The target was a DUF995 domain-containing protein from Pseudomonadota.

Target sequence: MKLNVCAARWSFAVATLAVAFNTTAADKGWLKLRGTALTQAFTNQDFGDGVHFAYQFLERGDLRGTDMGRPTQGYWRVAGSELCWRWTKSRDPEACYEVRQQGASIRLFLDGQEVLTGKLTPLSPKPMEVTR

Starting nanobody, numbered sequentially along the chain: ELQLVESGGGLVQAGGSLTVSCAASGRTRSVQSMAWSRQAPGKERELVAGIFFFGSTNYADTVKGRFTISRDNAKNTLYLQMNSLKPEDTAMYYCAAGHRMFATDLEDFAYWGQGTQVTVSG

The two are predicted to dock like this:
């Protein structure tokens, strides 16, 4: 019945239709992750795009990997419905992203803008400590 | 709405130095990558230098060692310091910004300034 209110503003409801409608086909099958689901999705996973970056989200909250061919490291955590991380060598503060998932595919959003896309791949059992 | 305004262009002798600036205003929080491009008369626009969200920089081969890109997040300002300028550096210089963390091609940048002219006389 929201249509009656939208009908009063319906000749202007193009904006309403755009809002309600634009989450349709492009977002179909994408799940917004939060809380435990977000932690479970990223724990012991490599998140990367095969070209620019590969970030490894370790169980104790360590974050490691590469971007643009360079090693990087930091820390990650989940805060409510957001995946947050900070790089130890960066001046930037911790950044938090909304996460959407479809299968192995991940899209990260900041202020409603998609800022990163990649895939989750399980880490091998001994990525860091044993092979010395 | 994000807006980009370049300044600091001008006439400089070959071998000289010049710094151009780009002031970003509006919705700056989601900008993840910024770059400088240039377009010389009769030529295609080309990327000159870029800076990613995490501070990594990249440069066109023709300017490596001579140009330095930097960003002041507190002022929302991008800089391009140009040293050892050559006549072939003469171009309109454009600031670019986008939401992608790894923007490496002209197509990756959604927002563009109007440009500032740099002219290098020999």

All structures and binding outcomes described here were computed rather than measured.

## Round 1: F53R/F54Y

F53R/F54Y, in the binder's CDR2, ranked far lower than the starting design. Binder F54 had rested against target W87, while binder F53 only grazed target D92 and Y97. The variant could not be placed reliably on the target, so whether the new charge or the added hydroxyl was responsible remained unclear.

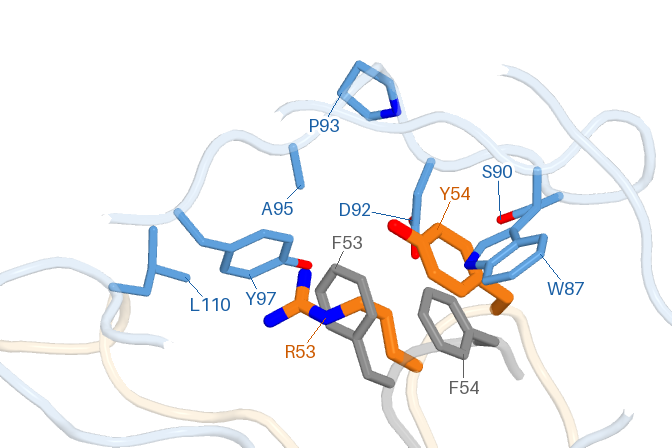
F53R/F54Y laid onto the earlier pose near target W87, D92 and Y97, with old side chains gray, new ones orange and target residues blue. These views use one predicted model apiece and draw its polar contacts as dashes; the description keeps to bonds found in a majority of the models.

## Round 2: F53N/R100T

F53N/R100T, spanning CDR2 and CDR3, was predicted to bind much worse than the start. Threonine could not reproduce the salt bridge from binder R100 to target E114, and asparagine replaced a lightly contacting ring with a polar amide. No dependable pose emerged, and neither edit could be blamed alone.

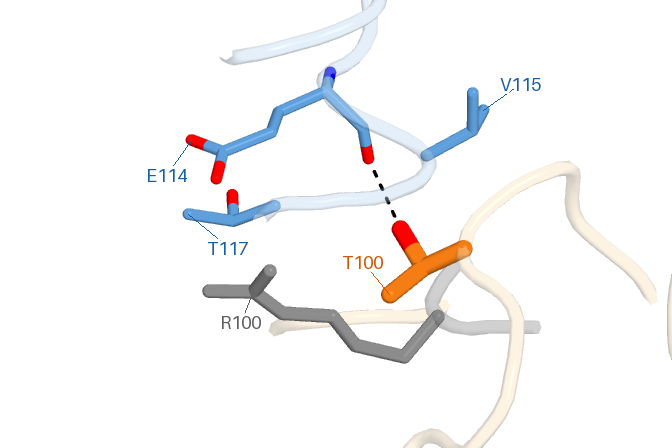
R100T beside target E114, V115 and T117.

## Round 3: R100K

R100K in CDR3 outperformed the start in silico and became the current lead. The salt bridge to target E114 disappeared, and the lysine merely brushed target V115. As the pose shifted, binder F53 and M101 gained packing against target W85, and binder F54 reached target S90, although binder F52 left target M68. The added packing plausibly outweighed the lost ion pair.

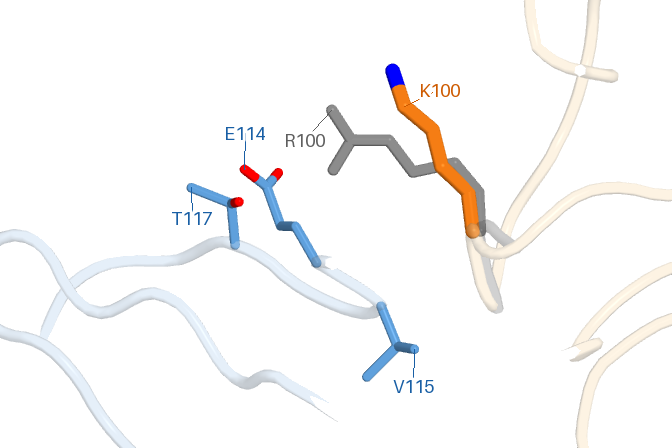
R100K beside target E114, V115 and T117.

## Round 4: R29Y/S30T

With R29Y/S30T in CDR1, predicted affinity was lower than for the current lead. Binder R29 had lain against target L110 and formed a salt bridge with target D111. Tyrosine packed against D111 and hydrogen-bonded to it, but offered no positive charge. Binder residue 30 also moved its contacts from target L110 and Q113 to D111. Losing the charge pair was a likely cost, though the two edits were not separated.

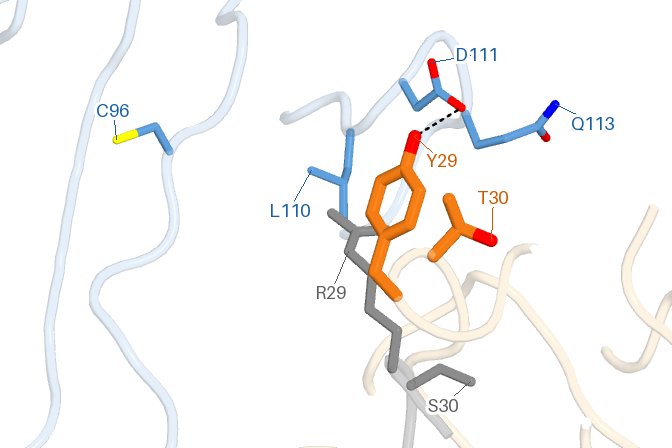
R29Y/S30T near target L110, D111 and Q113.

## Round 5: M101R

The CDR3 edit M101R was predicted to impair binding severely. Binder M101 had nestled among target W85, Y97, V115 and L116, all strand residues. Arginine kept the backbone hydrogen bond to V115 and the L116 contact, and hydrogen-bonded to Y97, but lost the remaining packing. The pose moved, and binder F53 traded target W85 for W87. This hydrophobic patch probably accommodated a charge poorly.

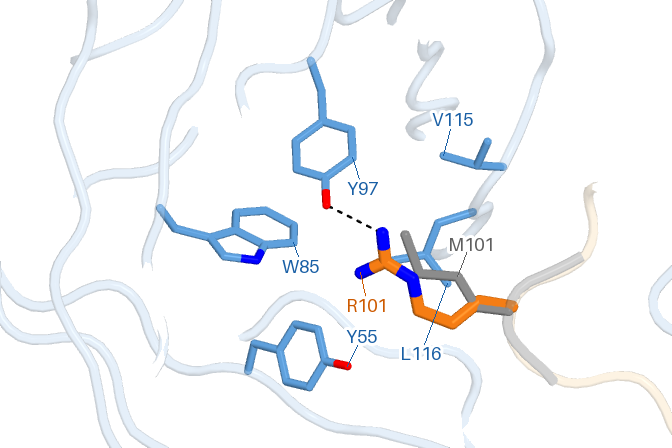
M101R among target W85, Y97, V115 and L116, with the old binder laid onto the new pose.

## Round 6: R27Y/F102G

R27Y/F102G, in CDR1 and CDR3, underperformed the current lead in silico by a wide margin. Binder R27 had hydrogen-bonded to the backbone of target D111, and binder F102 had contacted target H52, F53, D67, M68 and L116. The variant had no trustworthy pose. Removing such a well-surrounded ring seemed the likelier cause, but that edit was not tested alone.

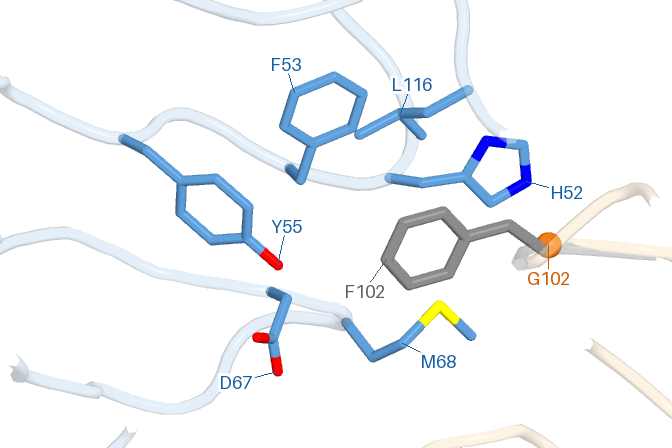
F102G laid onto the earlier pose, with target H52, F53, D67, M68 and L116.

## Round 7: M101W

M101W in CDR3 ranked far below the current lead. Tryptophan preserved the backbone hydrogen bond and the packing with target W85, V115 and L116, while exchanging target Y97 for Y55. However, the pose changed, and binder F53, F54 and F102 lost target W85, S90 and D67, respectively. Hydrophobicity alone was apparently insufficient: the rigid indole may have fitted less well than flexible methionine.

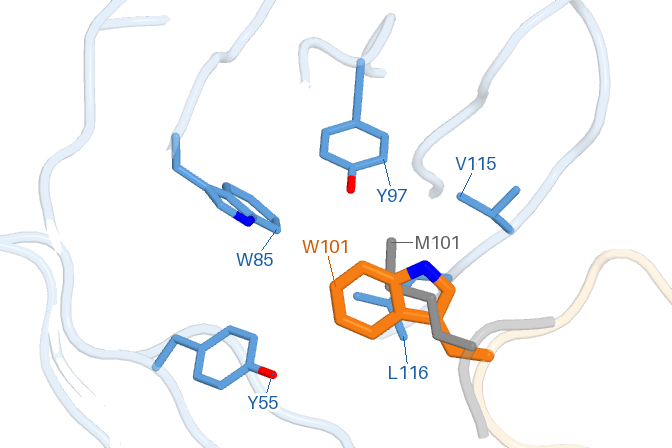
M101W among target Y55, W85, Y97, V115 and L116.

## Round 8: S30H/F53I

S30H/F53I, across CDR1 and CDR2, was predicted to bind worse than the current lead. Where serine had touched target L110 and Q113, histidine packed against target D111 and hydrogen-bonded to it. Binder I53 lost the phenylalanine's contact with target W85 and found no stable replacement. The new hydrogen bond may not have repaid the lost packing at either site.

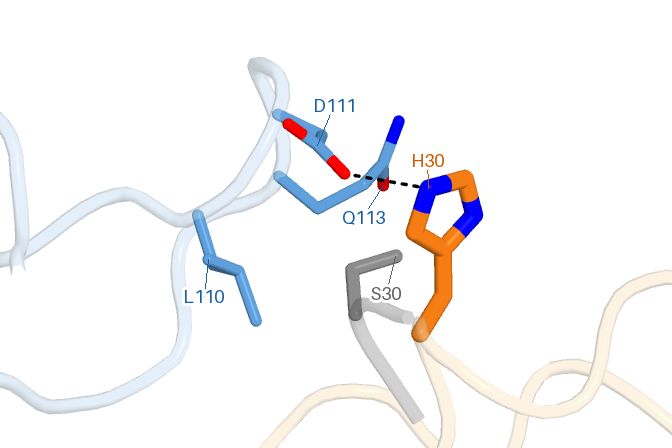
S30H near target L110, D111 and Q113.

## Round 9: Q32L/M101Q

For Q32L/M101Q, in CDR1 and CDR3, predicted affinity was far lower. Both original binder residues had leaned on target V115, and the variant yielded no reliable pose. A polar amide would plausibly suit the hydrophobic surroundings of binder position 101 poorly, despite its similar length to methionine, although Q32L could also have contributed.

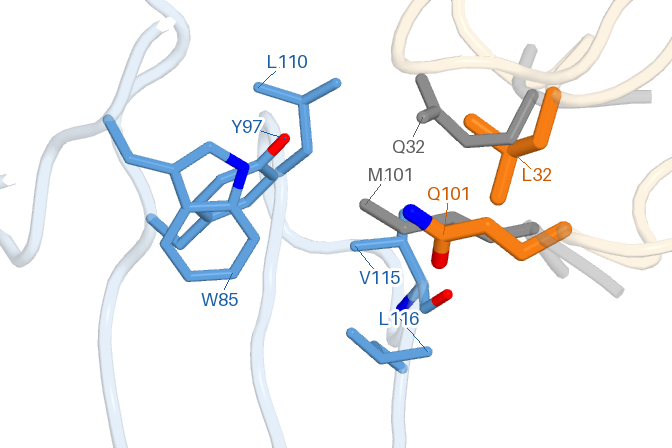
Q32L/M101Q with target W85, Y97, L110, V115 and L116.

## Round 10: R29N

R29N in CDR1 underperformed the current lead in silico. Asparagine made a hydrogen bond to target D111 in place of the salt bridge and no longer touched target L110. Binder F53 and F54 also lost target W85 and S90, respectively. Together with round 4, this suggested that a neutral hydrogen-bond donor could not stand in for the long, charged arginine.

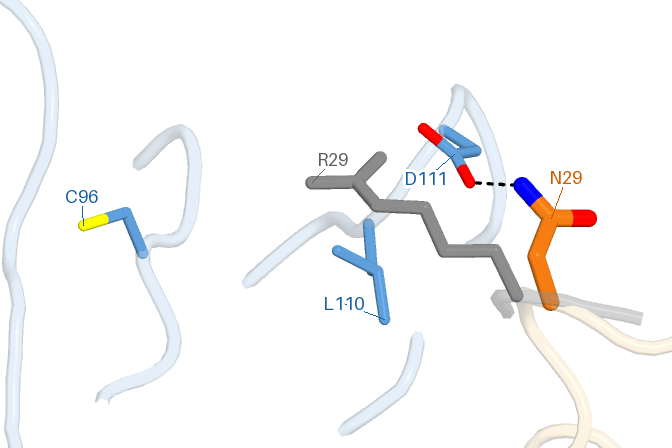
R29N near target C96, L110 and D111.

## Round 11: S30R/H99L

Combining S30R/H99L, in CDR1 and CDR3, was predicted to impair binding. Binder R30 gave up serine's contacts with target L110 and Q113 and only skimmed target D111, despite their opposite charges. Binder L99 sat against target Q113, as histidine had. The pose shifted, and although the contacts changed more at position 30, either edit could have mattered.

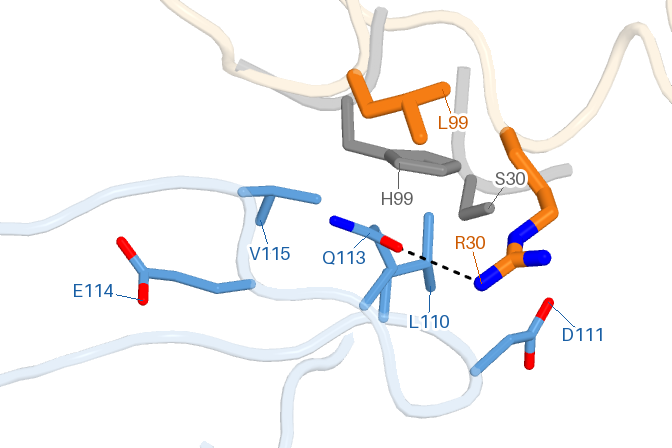
S30R/H99L near target L110, D111 and Q113.

## Round 12: F54Y/F102V

The CDR2 and CDR3 pair F54Y/F102V ranked lower than the current lead. In an altered pose, binder Y54 retained target D67 and W87 but lost S90. Binder V102 still met target H52 and F53, but no longer D67, M68 or L116. Valine was probably too short to span the ring's site, though its effect was not isolated.

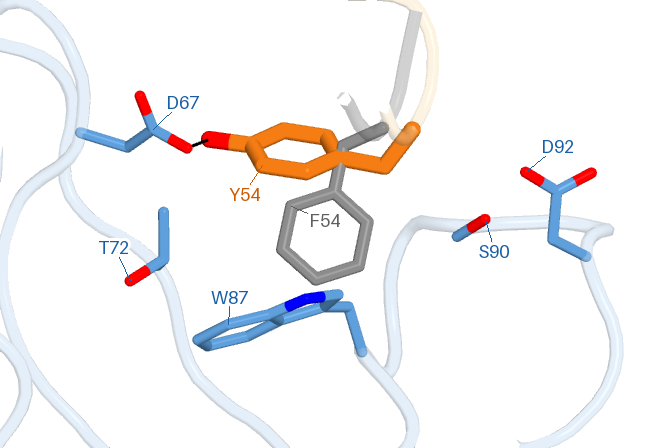
F54Y near target D67, W87 and S90, with the old binder laid onto the new pose.

## Round 13: R27K/F54G

R27K/F54G, in CDR1 and CDR2, was predicted to improve binding, and both edits joined R100K in the current lead. Neither new residue held a persistent contact, so the hydrogen bond to the target D111 backbone and the ring's packing with target D67, W87 and S90 were gone. Instead, binder F53 gained target W87, and binder F52 regained target M68. Glycine may have given its neighbors room to settle, but a contribution from R27K could not be excluded.

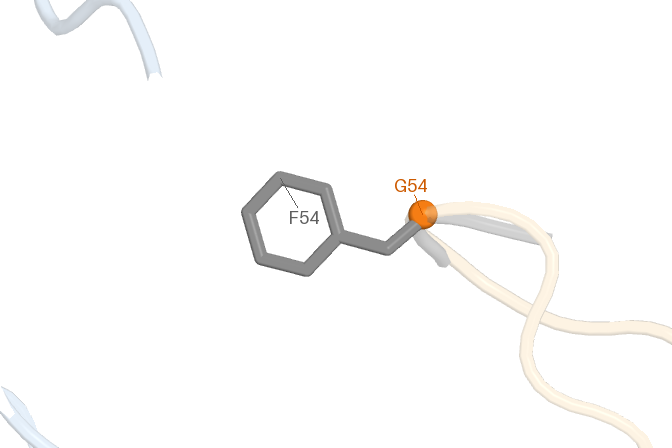
F54G with the old binder laid onto the new pose and no target residue near enough to draw.

## Round 14: S30N

S30N in CDR1 was predicted to bind far worse than the current lead. Asparagine touched target L110, whereas serine had touched target Q113. The binder repositioned, its R29 losing packing with target L110 and D111, and its F53 losing target W85. As in the other position 30 variants, a larger side chain may have been hard to accommodate.

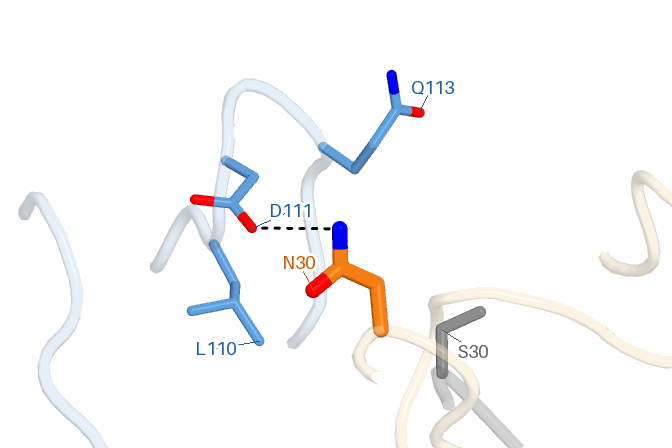
S30N beside target L110, D111 and Q113.

## Round 15: G54L/D105R

G54L/D105R, in CDR2 and CDR3, ranked higher and became the current lead. Leucine restored packing with target D67 and W87, while binder F53 kept its contacts. Binder residue 105 had no lasting target contact before or after, and binder R29 and S30 lost target L110 and Q113, respectively. Leucine's nonpolar surface offered the most visible explanation, but the charge reversal could have helped indirectly.

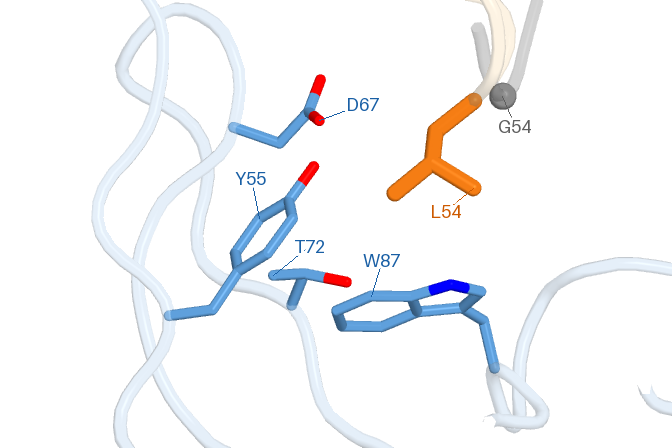
G54L near target Y55, D67, T72 and W87.

## What the predictions favored

The best design overall carried R27K/F54L/R100K/D105R, ranked far higher than the start and had a confidently predicted interface.

Final sequence: ELQLVESGGGLVQAGGSLTVSCAASGKTRSVQSMAWSRQAPGKERELVAGIFFLGSTNYADTVKGRFTISRDNAKNTLYLQMNSLKPEDTAMYYCAAGHKMFATRLEDFAYWGQGTQVTVSG

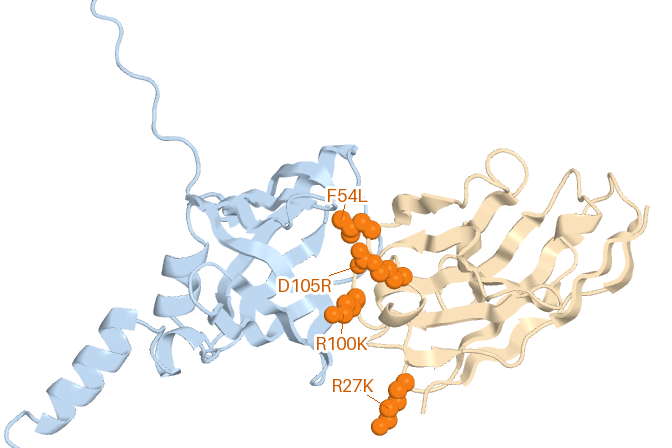
The final complex, with the target pale blue, the binder pale orange and side chains differing from the start as orange spheres.

The predictions favored a hydrophobic CDR3 core. Binder M101 supplied a flexible, nonpolar chain for target W85, Y97, V115 and L116, plus a backbone hydrogen bond to V115. Binder F102 spread an aromatic ring across target H52, F53, D67, M68 and L116. Around them, binder Q32, H99 and T104 met target V115, Q113 and H52, respectively.

In CDR2, the favored arrangement put binder F52 and S56 against target M68, an aromatic binder F53 against target W85 and W87, and an aliphatic binder L54 against target D67 and W87. In CDR1, it paired a positively charged binder R29 with target D111 and kept a small serine at position 30. Lysine was preferred at binder position 100, even without the salt bridge to target E114.

The predictions argued against charge or bulk at binder position 101, neutral replacements at 29 and larger residues at 30. On the weaker evidence of paired edits, they also discouraged a polar residue at 101 and removing the ring at 53 or 102.